Target, a putative SegE-like GIY-YIG endonuclease domain protein from Enterobacteriaceae: MVDWLYSPDWSEDDITCGRYAGFVYVFFFPDTEEKYIGVKQIYKGIKDAKKIKESSIENGWREYKTSSKRVQDMIDSGMNYTRTILWAFPTMTEANYAEAMLIMIHSLDYNILNMAMMSKCRLPKGEQQRKMRGIIQTIEGWLN
Starting binder, a 94-residue minibinder: GDDDDELDEEDERILARLRPLLQAEWEKLIAKYGFEKAAEVLLVALSHLAGIPPSDDPEVMYDRYLAAYRRYAGPMSPENEARFREFVLAYYRQ

Backbone model:
Amino acid sequence: MVDWLYSPDWSEDDITCGRYAGFVYVFFFPDTEEKYIGVKQIYKGIKDAKKIKESSIENGWREYKTSSKRVQDMIDSGMNYTRTILWAFPTMTEANYAEAMLIMIHSLDYNILNMAMMSKCRLPKGEQQRKMRGIIQTIEGWLN
Amino acid sequence: GDDDDELDEEDERILARLRPLLQAEWEKLIAKYGFEKAAEVLLVALSHLAGIPPSDDPEVMYDRYLAAYRRYAGPMSPENEARFREFVLAYYRQ
Repeated sequence: MVDWLYSPDWSEDDITCGRYAGFVYVFFFPDTEEKYIGVKQIYKGIKDAKKIKESSIENGWREYKTSSKRVQDMIDSGMNYTRTILWAFPTMTEANYAEAMLIMIHSLDYNILNMAMMSKCRLPKGEQQRKMRGIIQTIEGWLN
Repeated sequence: GDDDDELDEEDERILARLRPLLQAEWEKLIAKYGFEKAAEVLLVALSHLAGIPPSDDPEVMYDRYLAAYRRYAGPMSPENEARFREFVLAYYRQ
């Protein structure tokens, strides 16, 4: 299992600092340019960071392979991949919503941009992450 | 518990601010890519967001997806609701 990558301004210490209940992430397969967007709750049974205690138990996020059987099969077959934590949220309500927005925004770019992805042109990895970050920051602005 | 399965007052305030985003994005997808592709993406997004329980009754699946849409995106137009029903029923009768 490859290590988690983090979008700019995020680190492993941020995930476990007690301010966040869950995060959105992306698995990326550079050879096929396929993406899987997901969400992960950081602590078992805790959907709001205000309820995190010293006794709280992590929810297996460090070695997480997703709930997607297809993604698990792709990883087990030896495909190259990265996994990136994009943003963490104080509540699972926020994290789940961000996942849904990212799915809506990105799924049809592949369907429409098949020619760009099949033409050997690739979006830079950092550019996609900045675009996703901007979308998440917009949602956060509305929650505050 | 049932508190864990229902939005509390704070979660509803959060969702009230967010609903226009999902609704606007889905309607943009319909306009740009057609209803069928937009509806497929919507089912995936709602499944991730709401955790839609499976049923072997396509009418129950339609009711669950529409309820999820209303909770997280607000009202669906009558025209789109009719098209969405037809799409979901066909999708789950296979």

The site centers on a target helix that presents T93, E94, N96, Y97, E99, A100, M101, I103, M104, I105 and S107, with the loop residues L108 and D109 just beyond it. It is largely apolar and rich in methionine, with acidic E94 and E99 along it. The binder's helix 1 supplies most of the contacts: L15, L18, L21, L22, E25, W26 and L29 lie along Y97, M101 and M104. Helix 2 adds V41, A45, H48 and L49, and helix 3 adds Y72.

Structures and binding effects here are all computed, the effects being judged from how a structure prediction model rates each interface; none is measured, and whether any design really binds is unknown. Each step changes the baseline, the best design so far, and a variant replaces it only if its predicted binding is better.

## Step 1: positions 4, 18, 19 and 21

The replacements are D to V at position 4, L to I at position 18, R to M at position 19 and L to M at position 21. Together they are predicted to weaken binding, so the baseline stays. In the baseline, L18 makes a backbone hydrogen bond to the target's Y97 and lies against Y97 and L143, L21 covers M101 and W142, R19 only grazes Y97, and D4 has no steady contact. The variant has no reliable pose from which to read new contacts. Perhaps the altered side-chain shapes at 18 and 21 fit less well, but the four changes cannot be separated.

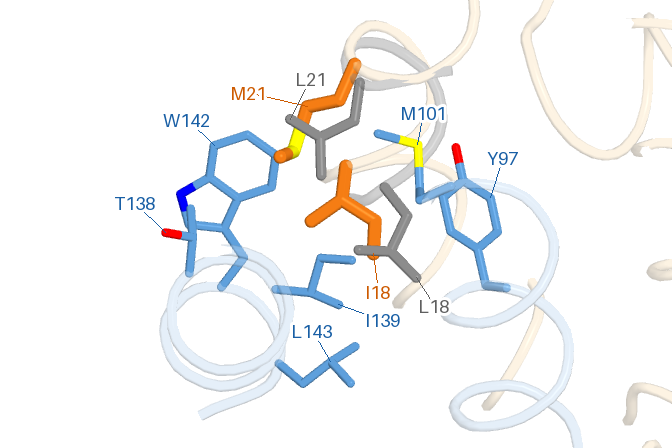
Close-up of L to I at position 18 and L to M at position 21, laid onto the earlier design's pose, with old side chains gray, new ones orange, and the target's Y97, M101, T138, I139, W142 and L143 blue. Only one of the repeated predictions is pictured each time, with dashes for its possible hydrogen bonds; a bond that most other predictions lack is treated as absent in the text.

## Step 2: positions 18 and 25

L to I at position 18 returns, now with E to R at position 25. The variant is expected to be a weaker binder, and the baseline is kept. E25, on helix 1, rests against the target's M101 and I105; once changed, neither position has a trustworthy placement. Arginine is larger and reverses the charge, which may suit this spot poorly, though L18I could equally be responsible.

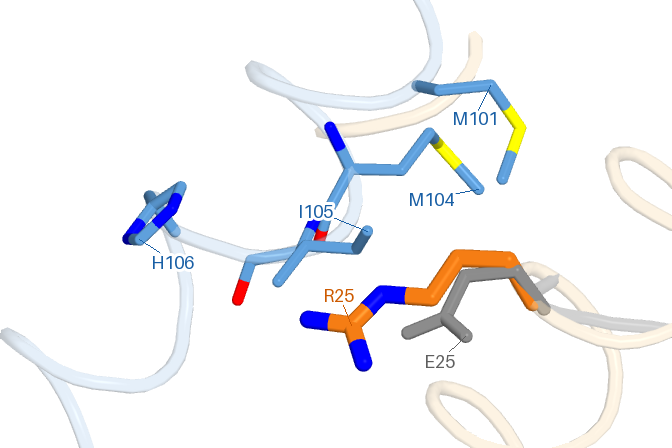
Close-up of E to R at position 25, laid onto the earlier design's pose, near the target's M101, M104, I105 and H106.

## Step 3: positions 4, 18, 25 and 29

Here D becomes Q at position 4, L becomes M at position 18, E becomes D at position 25 and L becomes I at position 29. Predicted binding is reduced, and the baseline does not change. L29 normally sits against the target's M104, one helix turn beyond E25. No contact in the variant can be read with confidence. Aspartate keeps the charge of E25 but is shorter, so it may reach M101 and I105 less well; the other changes remain possible causes.

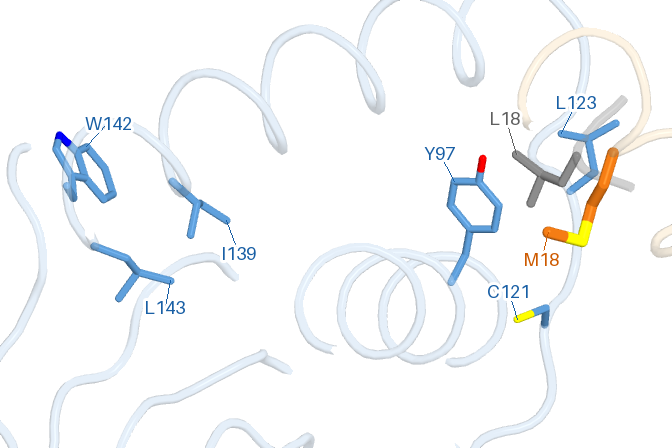
Close-up of L to M at position 18, near the target's Y97, C121, L123, I139, W142 and L143.

## Step 4: positions 11, 21, 25 and 29

The replacements are D to L at position 11, L to M at position 21, E to Q at position 25 and L to K at position 29. This combination is predicted to weaken binding greatly and is dropped. D11, near the start of helix 1, hydrogen-bonds to the target's T93 in the baseline. Leucine has no polar group to keep that bond, a likely cost, but the model gives no dependable pose and the four effects stay entangled.

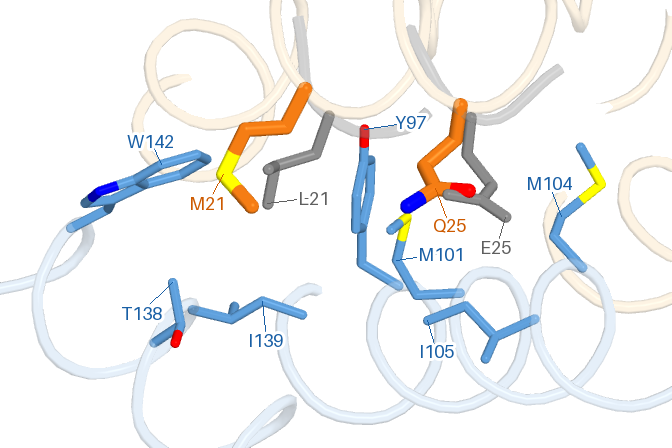
Close-up of L to M at position 21 and E to Q at position 25, laid onto the earlier design's pose, near the target's Y97, M101, M104, I105, T138, I139 and W142.

## Step 5: position 8

A single replacement, D to S at position 8, is expected to give a stronger binder, and S8 enters the baseline. The residue lies in the loop before helix 1 and has no steady target contact before or after. The one recorded change is that the binder's E10 now comes near the target's D48, a pairing of like charges that should not help in itself. Removing one negative charge from a very acidic segment may be what helps, but the contacts do not show it.

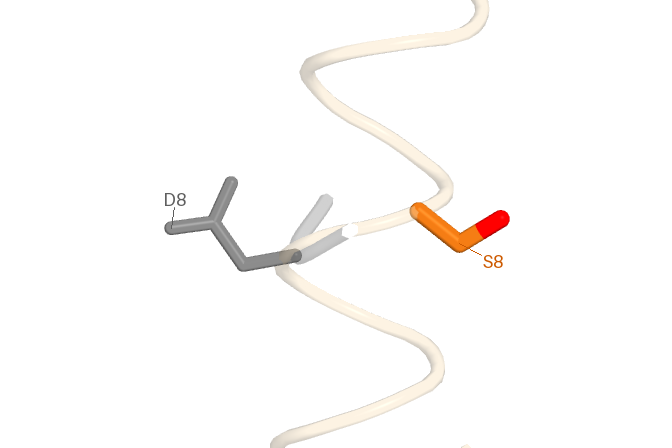
Close-up of D to S at position 8, with no target residue close enough to be drawn.

## Step 6: positions 14 and 15

On helix 1, I becomes A at position 14 and L becomes M at position 15. The pair is predicted to weaken binding, so both original residues stay. I14 leans on the target's E94, while L15 covers T93 and Y97. The variant's placement is too uncertain to show what replaces these contacts. Alanine is much smaller than isoleucine and may leave E94 uncovered, but L15M may also contribute.

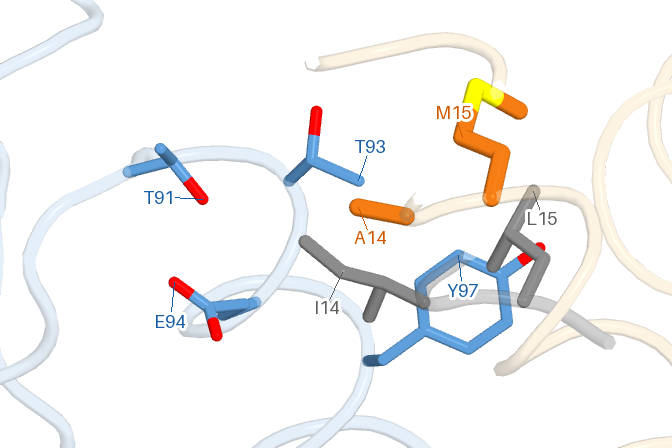
Close-up of L to M at position 15 and I to A at position 14, near the target's T91, T93, E94 and Y97.

## Step 7: positions 2 and 48

D to Y at position 2 is joined by H to R at position 48. Predicted binding is improved, and both replacements carry forward. On helix 2, H48 hydrogen-bonds to the target's E99 and touches I103; R48 keeps both neighbors and forms a salt bridge with E99. Y2, in the loop before helix 1, gains only a light touch on N96. Arginine's positive charge against acidic E99 is a plausible source of the gain, though the two changes are not tested apart.

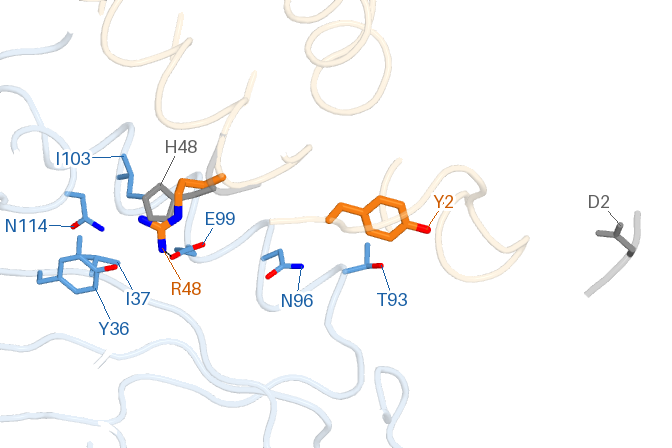
Close-up of H to R at position 48 and D to Y at position 2, near the target's Y36, I37, T93, N96, E99, I103 and N114.

## Step 8: positions 14 and 44

With I to L at position 14 and V to W at position 44, the variant is expected to be a far weaker binder, and the baseline stands. V44, on helix 2, fits against the target's M115. Tryptophan is much bulkier and may not fit there, but the pose is unreliable and I14L is a second possible cause.

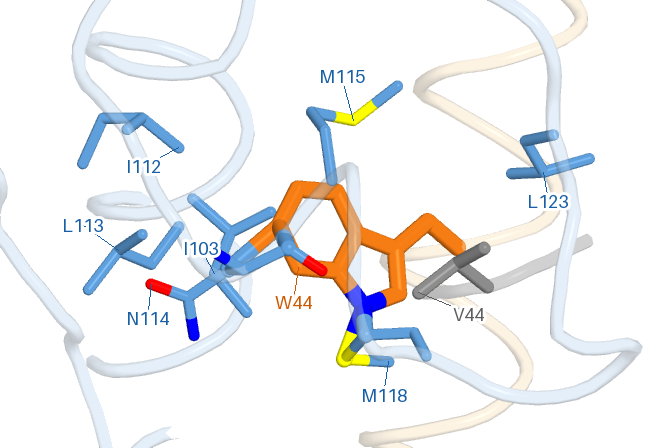
Close-up of V to W at position 44, near the target's I103, I112, L113, N114, M115, M118 and L123.

## Step 9: positions 37 and 72

K becomes T at position 37, and Y becomes F at position 72. Predicted binding is greatly reduced, and neither is kept. T37, on helix 2, actually rests more firmly against the target's L108 than K37 did. On helix 3, F72 keeps the backbone hydrogen bond to Y97 but loses the side-chain packing. The missing hydroxyl may matter, though this pair does not isolate it.

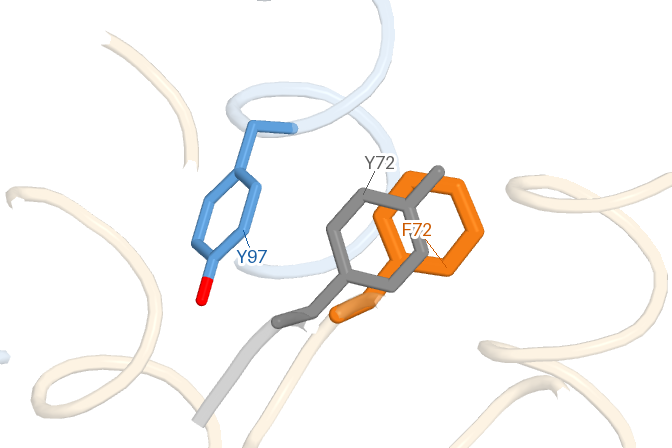
Close-up of Y to F at position 72, near the target's Y97.

## Step 10: positions 22, 26, 28 and 37

The replacements are L to M at position 22, W to F at position 26, K to R at position 28 and K to R at position 37. Together they are predicted to strengthen binding, and all four join the baseline. M22 keeps its neighbors Y97, M101 and M104 and adds a backbone hydrogen bond to Y97, while R37 settles against L108. On the other side, F26 only brushes M104, R28 comes near the like-charged K131, and I14 loses its contact with E94. The gains may outweigh the losses, but no single change can be credited.

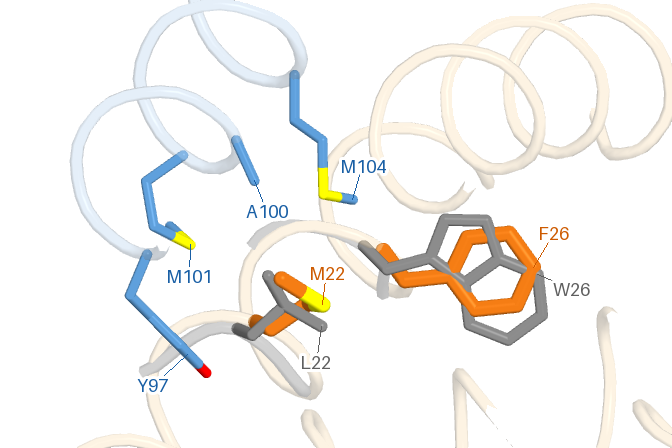
Close-up of L to M at position 22 and W to F at position 26, near the target's Y97, A100, M101 and M104.

## Step 11: positions 25 and 40

E to V at position 25 is paired with E to Y at position 40. The result is predicted to bind far more weakly, so both glutamates remain. E25 now spans the target's M101, M104 and I105, whereas V25 reaches only M101, perhaps because valine is shorter. Y40, on helix 2, loses the slight contact E40 had with M115. The two effects are not separated.

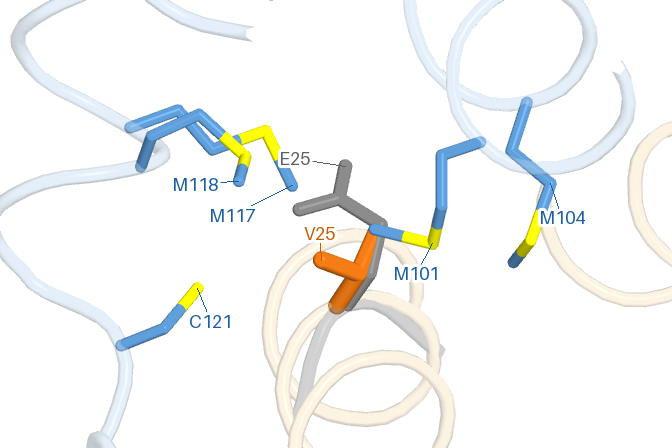
Close-up of E to V at position 25, with the old binder laid onto the new pose, near the target's M101, M104, M117, M118 and C121.

## Step 12: positions 14, 19, 45 and 48

Here I becomes P at position 14, R becomes E at position 19, A becomes L at position 45 and R becomes M at position 48. Binding is predicted to weaken greatly, and the baseline is retained. It has I14 against T91 and T93, A45 against A100 and M104, and R48 bonded to Y36 and E99. No confident arrangement replaces these. Uncharged methionine cannot form the salt bridge with E99, one likely loss among four changes.

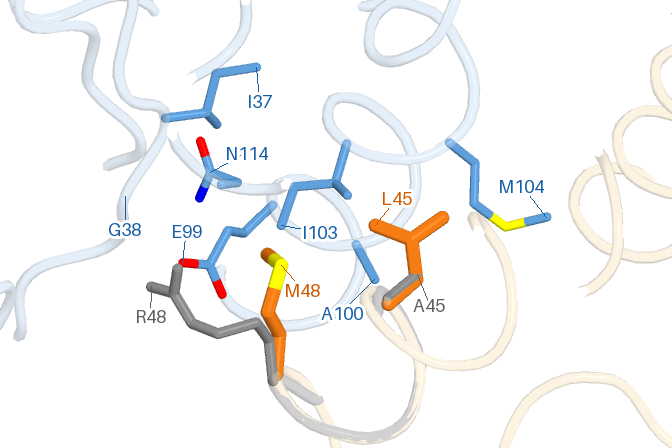
Close-up of R to M at position 48 and A to L at position 45, laid onto the earlier design's pose, near the target's I37, G38, E99, A100, I103, M104 and N114.

## Step 13: positions 21, 33, 45 and 72

L to V at position 21, Y to V at position 33, A to W at position 45 and Y to I at position 72 are made together. The variant is expected to be a much weaker binder and is set aside. Y33, at the end of helix 1, touches the target's L108 and hydrogen-bonds to D109, and Y72 meets Y97; the variant's pose is too unsure to show either. Tryptophan may be too large for the place where small A45 meets A100 and M104, but any of the four could contribute.

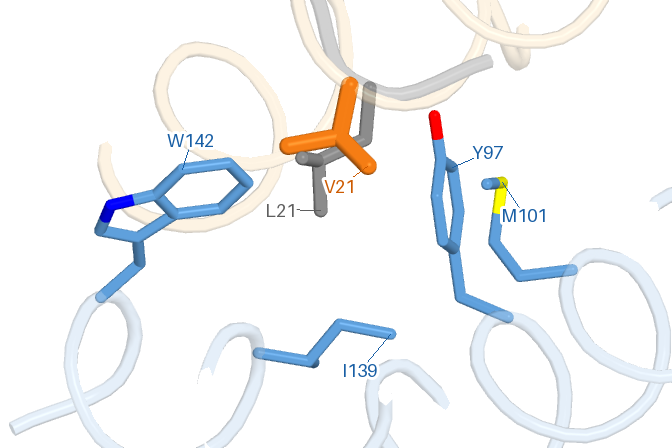
Close-up of L to V at position 21, laid onto the earlier design's pose, near the target's Y97, M101, I139 and W142.

## Step 14: positions 40 and 90

E to L at position 40 comes with A to Q at position 90. Predicted binding is improved, and both enter the baseline. The pose shifts, and position 40 trades a faint contact with the target's M115 for an equally faint one with C121. Q90, on helix 4, touches nothing steadily, as A90 did. Apolar leucine may suit this neighborhood better than charged glutamate, but such slight contacts explain little.

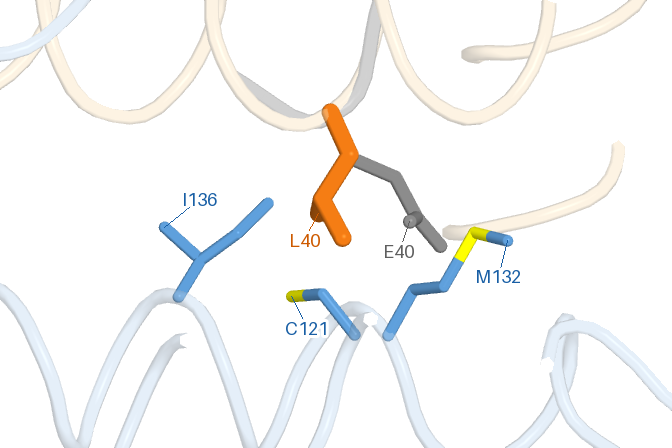
Close-up of E to L at position 40, with the old binder laid onto the new pose, near the target's C121, M132 and I136.

## Step 15: position 25

E to I at position 25, made alone, is predicted to weaken binding greatly, so E25 stays. I25 still meets the target's M101 and M104 but loses I105, and as the pose shifts, M22 loses its backbone hydrogen bond to Y97. Isoleucine is shorter than glutamate, which may account for the lost reach.

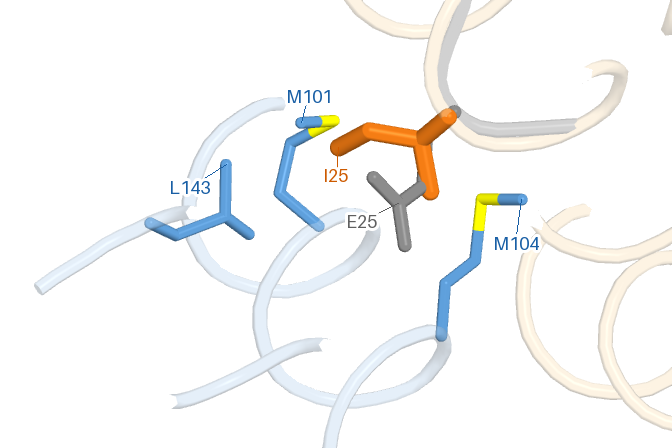
Close-up of E to I at position 25, with the old binder laid onto the new pose, near the target's M101, M104 and L143.

## Step 16: positions 19 and 37

With R to P at position 19 and R to G at position 37, the variant is expected to be a far weaker binder; the baseline is unchanged. R37 lies against the target's L108 and P124, while R19 only skims Y97. Glycine has no side chain to cover L108 and P124, a probable loss, though the pose is unreliable and proline within helix 1 may also do harm.

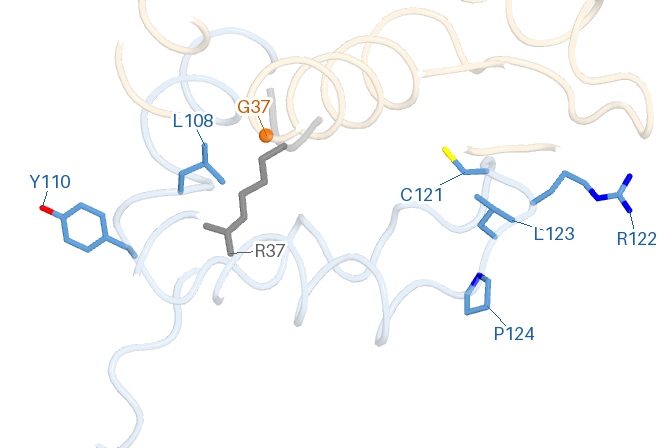
Close-up of R to G at position 37, near the target's L108, Y110, C121, R122, L123 and P124.

## Step 17: positions 22 and 40

M returns to L at position 22, and L returns to E at position 40. Predicted binding is reduced, so M22 and L40 remain. L22 keeps every contact M22 had, E40 loses the light touch on C121, and F26 even gains contact with M104. The contacts do not explain the result.

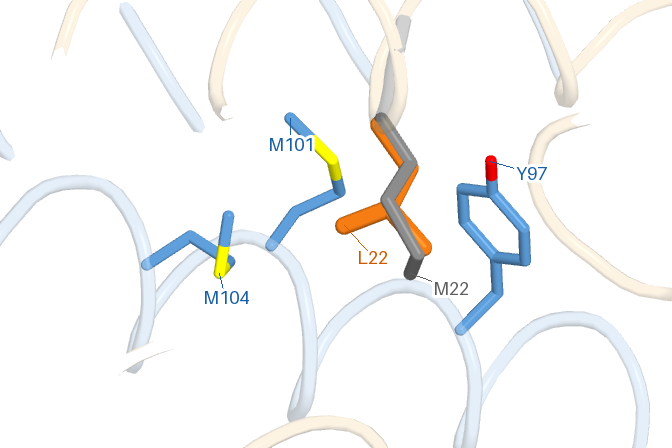
Close-up of M to L at position 22, with the old binder laid onto the new pose, near the target's Y97, M101 and M104.

## What this target wants from a binder

The best design is the baseline set at Step 14, predicted to bind far more strongly than the start. It carries Y2, S8, M22, F26, R28, R37, L40, R48 and Q90: GYDDDELSEEDERILARLRPLMQAEFERLIAKYGFERAALVLLVALSRLAGIPPSDDPEVMYDRYLAAYRRYAGPMSPENEARFREFVLQYYRQ

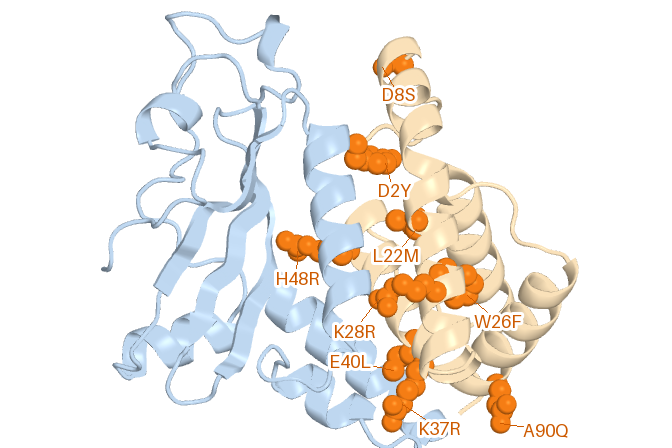
The whole final complex, with the target pale blue, the binder pale orange, and the side chains that differ from the start shown as orange spheres.

The predictions favor a helix 1 that lays apolar side chains along Y97, M101 and M104: leucine at 15, 18, 21 and 29, and methionine at 22. Every replacement tried at 15, 18, 21 or 29 belongs to a weaker combination, so the case for each leucine is consistent but not isolated. D11 suits T93, and Y33 suits L108.

Position 25 gives the clearest warning. Its neighbors are apolar, yet isoleucine alone is predicted to be much worse, and every other substitute there appears in a weaker variant. Keep glutamate.

On helix 2, the predictions favor arginine at 48, to pair with E99, and at 37, to cover L108 and P124. Position 45 seems to need a small residue, since leucine and tryptophan appear only in much weaker combinations. V41 and L49 also line the interface but are untested. On helix 3, tyrosine at 72 looks worth keeping against Y97.

Avoid bulk at 44 and 45, proline within helix 1, and loss of the positive charge at 48; each is a caution from combined changes, not a proven rule. Finally, residues without contacts can still matter: serine at 8, tested alone, is predicted to help without touching the target.